# Nanobody design against a urea ABC transporter ATP-binding protein

Target, the urea ABC transporter ATP-binding protein from Bacillota: MMQVNDISVSYGAGPIVSHVSFEVVPEDKLIILGRNGVGKTTLLKGIMGILAIKGSLNFNNENITGYSTSQRSRCGLAYVPQGREIFPDLTVEENLQMGALSHPVHFKDKLAEVLEYFPILTEHMKRKGGVLSGGQQQQLAIARAFMGDPSILMLDEPTEGIQPNIVSHISSILTRYHQEKHVPLIVVEQNLKFARRLGNKFLIIQKGTIVAAGPIENLTNEVSIRYLSV

Starting nanobody: QVQLQESGGGLVQPGGSLRLSCAASGFTFSKNDMYWVRQAPEKGLEWVSTIYDDGSSTYYKDSVKGRFTVSRDNAKNTLYLQMNSLKPEDAAQYYCATIDYPGSMSFYRGQGTQVTVSS

Here is the predicted structure of the unmutated complex.
Amino acid sequence: MMQVNDISVSYGAGPIVSHVSFEVVPEDKLIILGRNGVGKTTLLKGIMGILAIKGSLNFNNENITGYSTSQRSRCGLAYVPQGREIFPDLTVEENLQMGALSHPVHFKDKLAEVLEYFPILTEHMKRKGGVLSGGQQQQLAIARAFMGDPSILMLDEPTEGIQPNIVSHISSILTRYHQEKHVPLIVVEQNLKFARRLGNKFLIIQKGTIVAAGPIENLTNEVSIRYLSV
Amino acid sequence: QVQLQESGGGLVQPGGSLRLSCAASGFTFSKNDMYWVRQAPEKGLEWVSTIYDDGSSTYYKDSVKGRFTVSRDNAKNTLYLQMNSLKPEDAAQYYCATIDYPGSMSFYRGQGTQVTVSS
């Protein structure tokens, strides 16, 4: 369980995220919505310890506010960044190995488990990540995060630039992983169709603050027009 | 800019010892976990050892456990690998590595240092 308490995050000249508070429980598939430039990525980077924060962050009854990114990763925080950030000169297998470096002793067993979620990667194990399609690279980035055996998984616009059939497939994989491993999800997105398909809870950020929140059923057309339009 | 420079490789007989060093700069060394990985000819990249940012925990591949010791000196921004009782299967290019988070989640390694074990 994660508690985000009054977090403010700056990036450059001034605060991008201000006084953001929310809670994530194991059953949550939380979608964080908002237009580009409202601070969604900045918030995730603050939670992961990539950017300094004001406020506090608790995870599984432990205050992790002062933890480094490495320490948060060891606590089970996993982050899939925007842009598929795979290692293009490493093979698929080597990319997956890099996801397990903090706890590498069971690589073969974890790899077998993760490939059951991503069977397409099995066919490409010896190919370099850079020669994969964008949809395959996105699957590789997510699979690499699974290799770390996360306790909470955060994804930054995982559907950006991805064909609709692959978006559907990624949604199915994340839903299955959440159900089978009991790993809560935090997903930053703009794609409302994906958000409604995957999520069970939402937040809307506008001008760096939360302006709406609730169960995904409450993300009506009226709510989206009111907060996500121009 | 993350920079990693490995040194200390060479030619050694089976049963011999080598000490590898890795000089690090361009990031906050004391806030990052460090890794040793290796690559033998015609083989993939293989994890060897992990050491936590404060040196509190170390982990080893089973085949090197008891023979290799990873350590770090955070005051000198230097990572070490003491390799004892070397075997022909340990021959490889050795890399120190880190994951650096400040701009993206990027894996960094140096150019490596060659360890050759010959009978």

The site on the target combines nonpolar residues, including Phe87, Met98 and Leu101, with charged ones such as Arg74, Glu85 and Arg144. The nanobody meets it with its three CDR loops and framework residues Leu45 and Trp47. Numbering is sequential along each chain and follows no antibody scheme.

All structures and binding effects described here are computed, not measured. Each variant is built on and compared with the parent sequence, meaning the best nanobody so far.

## 1. D33W/F107V

In CDR1, Asp33 forms a salt bridge with target Arg74, while Phe107 in CDR3 rests on target Phe87, Met98 and Leu101. With these replacements, the complex is predicted to be far less stable. No reliable pose emerges. Losing the charge pair, shrinking the nonpolar contact, or both could be responsible.

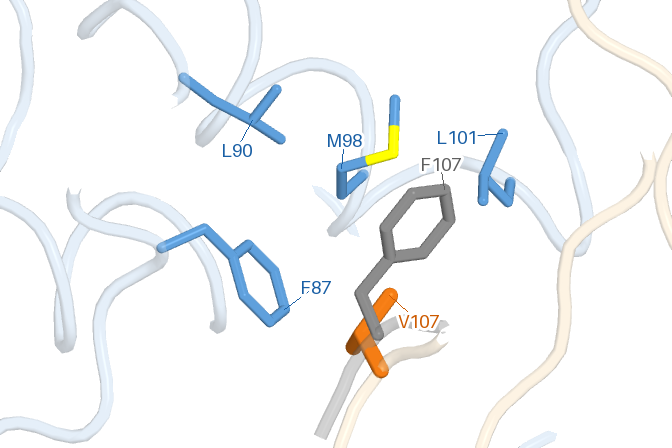
F107V overlaid on the parent pose, with the old side chain gray, the new one orange, and target Phe87, Leu90, Met98 and Leu101 blue. The close-ups each come from a single predicted structure, whose polar contacts are dashed; the description keeps to bonds found in a majority of the models.

## 2. Y35N/Y52S

Tyr35 in CDR1 lies against target Leu101, and Tyr52 in CDR2 against target Arg74. The computed effect on binding is strongly unfavorable. The variant cannot be placed with confidence, perhaps because small polar side chains leave gaps where the rings sat.

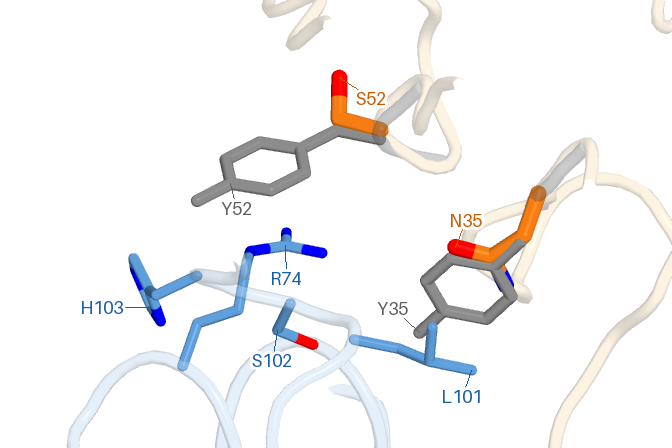
Y35N/Y52S overlaid on the parent pose, near target Arg74 and Leu101.

## 3. D53A/S106I

Asp53 in CDR2 also pairs with target Arg74, and Ser106 in CDR3 grazes target Phe87. For predicted binding, the change is harmful. Ala53 has no lasting contact, and Ile106 still only grazes the target, so the lost salt bridge is the likelier cause.

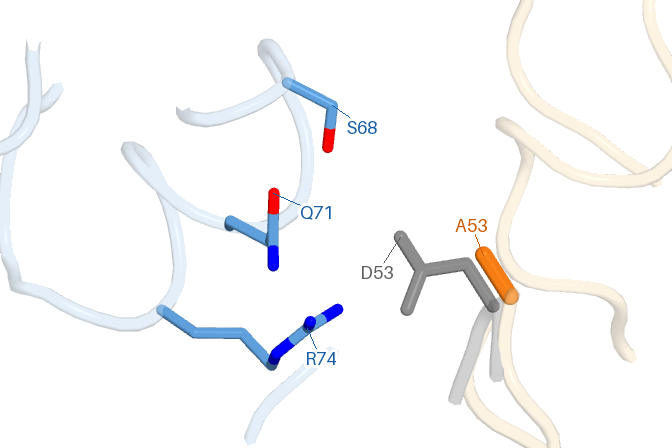
D53A beside target Ser68, Gln71 and Arg74.

## 4. Y52W/D53A

Tyr52 and Asp53 both engage target Arg74, one by packing and the other by charge. If the binder takes these replacements, the complex is expected to be less stable. Trp52 keeps the packing, but Ala53 hardly reaches the arginine. The shared D53A again suggests that the negative charge matters.

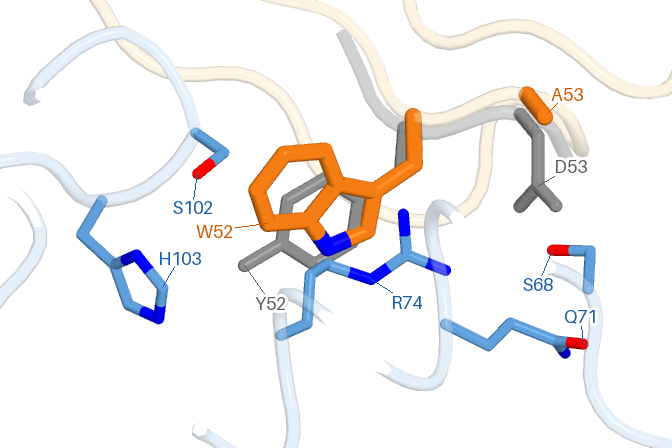
Y52W/D53A near target Arg74, Ser102 and His103.

## 5. Y52K/Y59R

In CDR2, Tyr52 leans on target Arg74 and Tyr59 brushes target Ser102. The prediction for binding is very unfavorable. No dependable pose is found, although repulsion between the added positive charge and target Arg74 is a plausible cause.

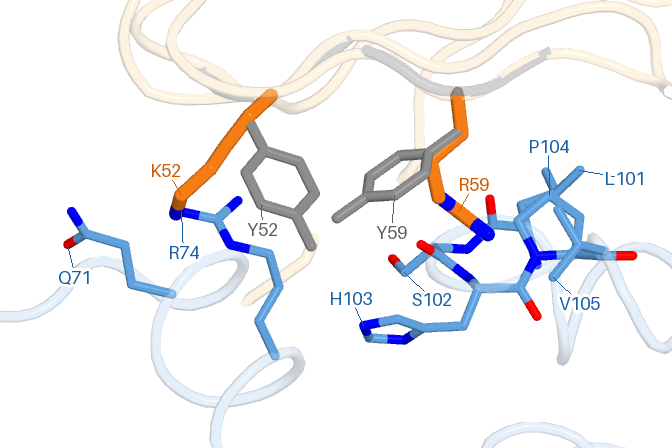
Y52K/Y59R overlaid on the parent pose, near target Arg74, Ser102, His103 and Pro104.

## 6. S104E/M105Y

In CDR3, Ser104 lightly touches target Glu85, and Met105 sits against target Tyr79. For modelled binding, the pair is about inconsequential, and the parent sequence stays. Glu104 lies near the like charge of target Glu85, while Tyr105 meets target Pro81. Any repulsion may be weak or offset by that packing.

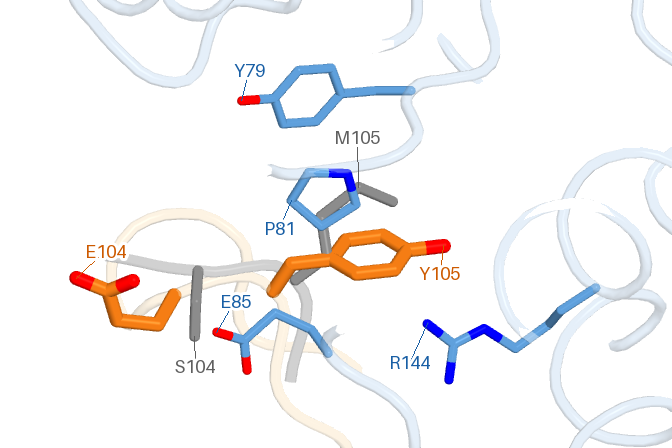
S104E/M105Y with target Tyr79, Pro81, Glu85 and Arg144.

## 7. Y35V/Y52W

Tyr35 contacts target Leu101, and Tyr52 contacts target Arg74. With both replaced, the complex is predicted to be about as stable as before, so neither replacement is kept. Both contacts survive, and Trp52 also packs against target His103 and hydrogen-bonds to the backbone of target Ser102. These gains may balance losses elsewhere, including the backbone hydrogen bond from binder Leu45 to target Gln97.

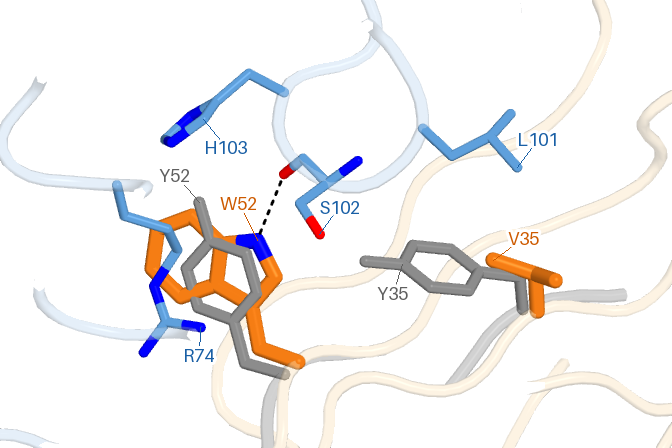
Y35V/Y52W with target Arg74, Leu101, Ser102 and His103.

## 8. K31T/Y52W

Lys31 in CDR1 rests on target Ser68, and Tyr52 on target Arg74. The computed call on binding is roughly neutral, leaving the parent sequence unchanged. Trp52 again adds target His103, whereas Thr31 only skims target Ser68 and Ser70. A small gain and a small loss may cancel.

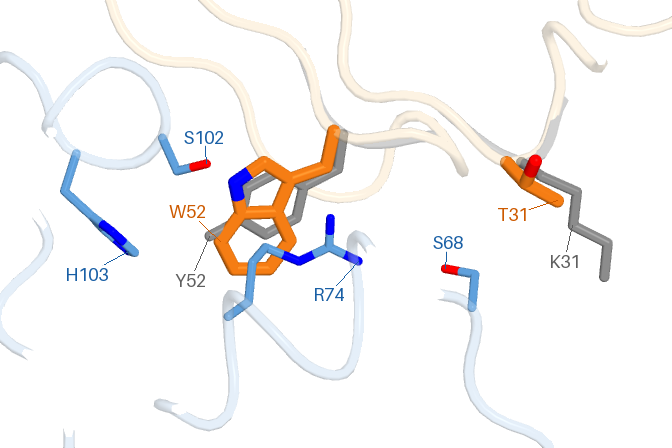
K31T/Y52W near target Ser68, Arg74 and His103.

## 9. Y35L/P102L

Tyr35 packs against target Leu101, and Pro102 in CDR3 just reaches target Ile50. These replacements are predicted to harm binding. Each leucine packs against the same partner as its predecessor, but hydrogen bonds from binder Leu45 to target Gln97 and from binder Thr50 to target Leu101 disappear. The new shapes may shift how the nanobody sits.

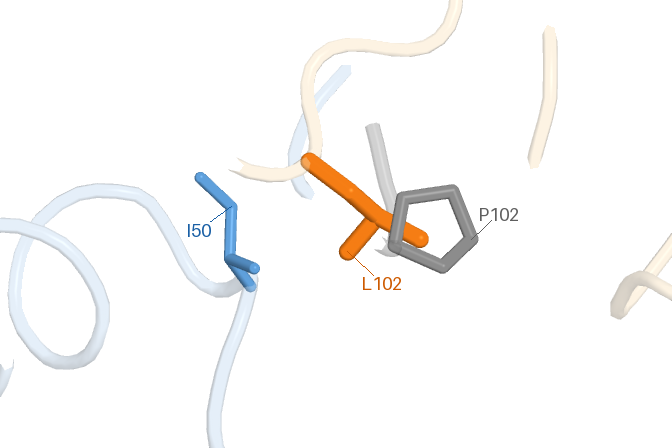
P102L beside target Ile50.

## 10. Y35L/Y101H

Tyr35 touches target Leu101, and Tyr101 in CDR3 touches target Thr69. Given these replacements, the modelled complex is less stable. Leu35 adds target Met98 and His101 adds target Tyr79, yet binder Leu45 and Trp47 lose some contacts. Leucine at 35 may disturb the neighboring framework, though it is never tested alone.

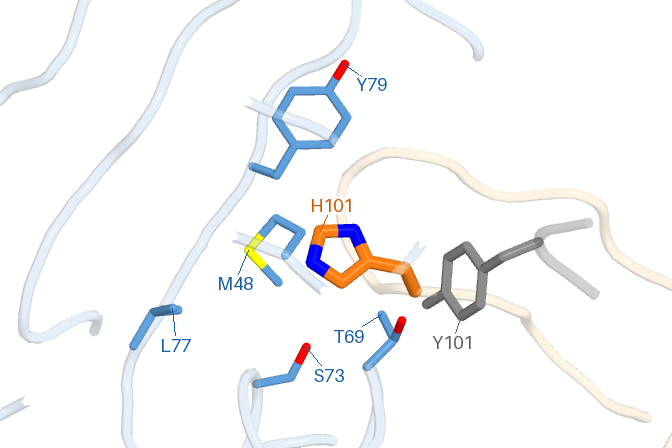
Y101H near target Thr69 and Tyr79, with the parent overlaid on the new pose.

## 11. D33Y/Y59W

Asp33 pairs with target Arg74, while Tyr59 makes glancing contact with target Ser102. The predicted effect on binding is strongly unfavorable. The pose is too uncertain to assign contacts, but as in variant 1, a bulky ring in place of the acidic Asp33 is a likely contributor.

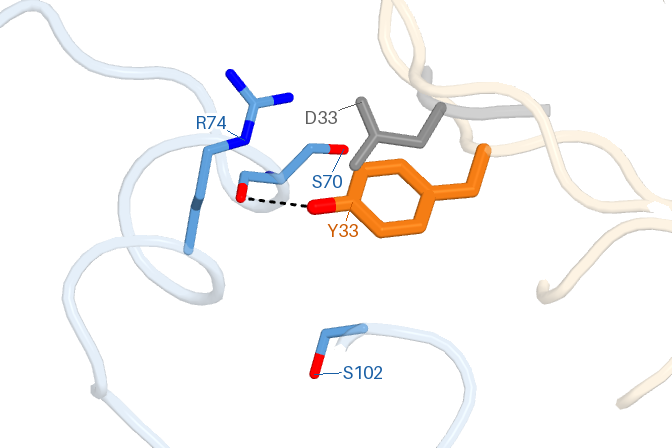
D33Y with target Ser70, Arg74 and Ser102.

## 12. Y52W/S104G

Tyr52 lies along target Arg74, and Ser104 brushes target Glu85. For predicted binding, the pair is beneficial, and this variant becomes the parent sequence. Trp52 spans target Arg74 and His103, and the Gly104 backbone hydrogen-bonds to target Arg144. Binder Tyr59 and Ile99 also gain packing against target Pro104 and Met98, respectively. Since earlier Y52W variants bring no net gain, glycine may help by letting CDR3 settle closer, alone or together with the larger ring.

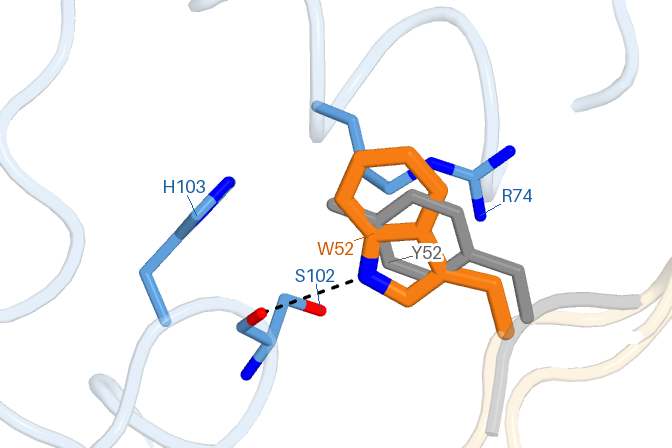
Y52W with target Arg74, Ser102 and His103.

## 13. D33S/M105R

Asp33 now hydrogen-bonds to target Ser102 besides pairing with target Arg74, and Met105 skims target Glu85, Phe87 and Arg144. With these replacements, the complex is expected to be far less stable. No trustworthy pose results. Serine is small, so lost charge fits the Asp33 variants better than bulk alone, though Arg105 might also repel target Arg144.

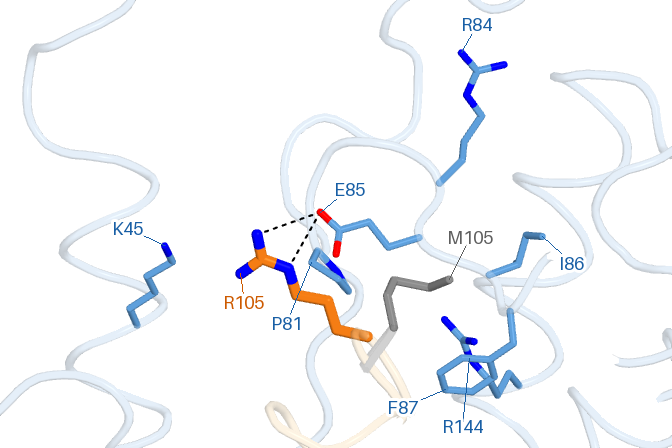
M105R near target Glu85, Phe87 and Arg144.

## 14. G104W/S106Y

Gly104 bonds through its backbone to target Arg144, and Ser106 grazes target Phe87. The computed call on binding is unfavorable. Trp104 trades that hydrogen bond for packing against target Ile50, Tyr79 and Pro81, Tyr106 remains peripheral, and binder Ile99 leaves target Met98. The added surface apparently cannot make up for the fit that glycine allows.

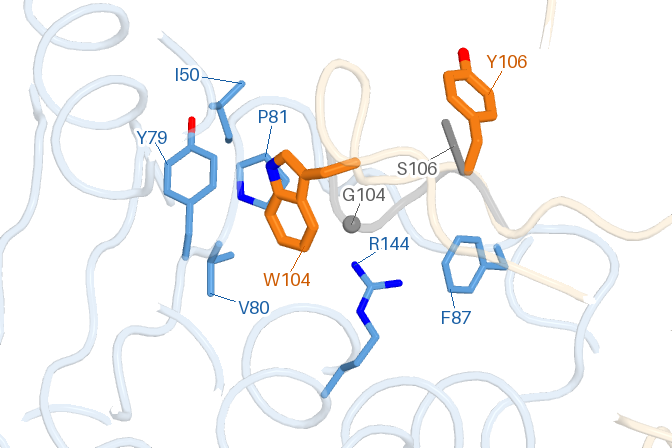
G104W/S106Y near target Ile50, Tyr79, Pro81, Phe87 and Arg144.

## 15. D100L/P102A

In CDR3, Asp100 has no persistent target contact, and Pro102 now rests on target Ile50. The replacements are predicted to benefit binding, and both enter the parent sequence. Neither new residue holds a steady contact, although the backbone of binder Met105 gains a hydrogen bond to target Glu85. The contacts explain little here, and a change in loop shape is one possibility.

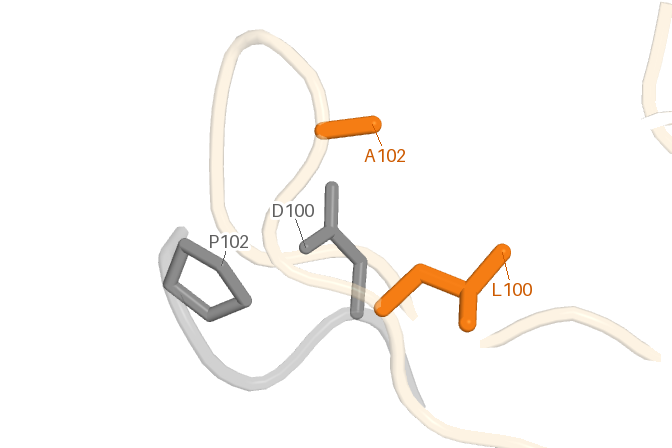
D100L/P102A with the parent overlaid on the new pose and no target residue near enough to draw.

## 16. G103E/M105I

Gly103 in CDR3 has no steady partner, while Met105 lies against target Pro81, Phe87 and Arg144 and bonds through its backbone to target Glu85. With these replacements, the complex is predicted to be more stable, and both are kept. Glu103 just reaches target Tyr11 and Lys45, and Ile105 retains only the packing against target Pro81 and Phe87. Attraction to the lysine or a stiffer loop could help, but the contacts do not account for the gain.

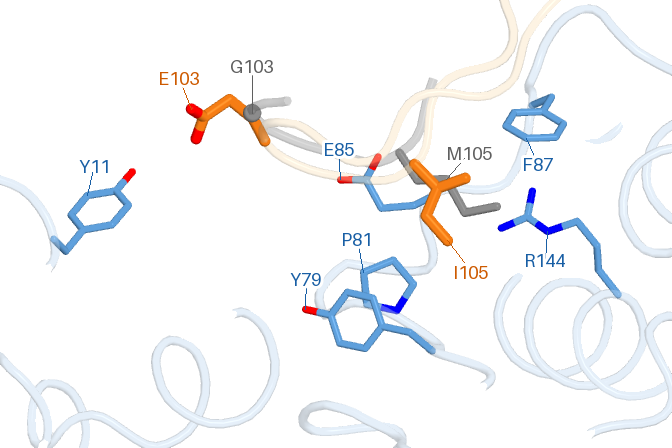
G103E/M105I near target Tyr11, Pro81 and Phe87.

## Final design

Variant 16 is the best overall. It carries Y52W/D100L/P102A/G103E/S104G/M105I and is predicted to bind far better than the starting nanobody, with a confidently modelled interface.

Final sequence: QVQLQESGGGLVQPGGSLRLSCAASGFTFSKNDMYWVRQAPEKGLEWVSTIWDDGSSTYYKDSVKGRFTVSRDNAKNTLYLQMNSLKPEDAAQYYCATILYAEGISFYRGQGTQVTVSS

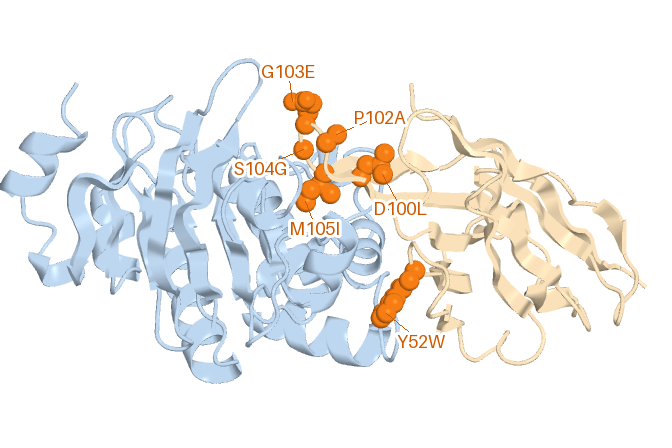
The final complex, with the target pale blue, the binder pale orange and the replaced side chains as orange spheres.

## What the target wants from a binder

The predictions favor acidic side chains at binder positions 33 and 53 to pair with target Arg74, and a large aromatic at 52 to cover target Arg74 and His103. They also favor nonpolar packing from binder Tyr35, Trp47, Ile99, Ile105 and Phe107 across target Phe87, Met98 and Leu101, supported by hydrogen bonds from binder Leu45, Trp47 and Thr50. In CDR3, the preferred combination has small residues at 102 and 104 alongside Leu100 and Glu103.

The predictions argue against removing either aspartate, adding positive charge to CDR2, putting small polar residues at 35 and 52, or using leucine at 35 or tryptophan at 104. Because every variant carries two replacements, each single-position preference remains an inference.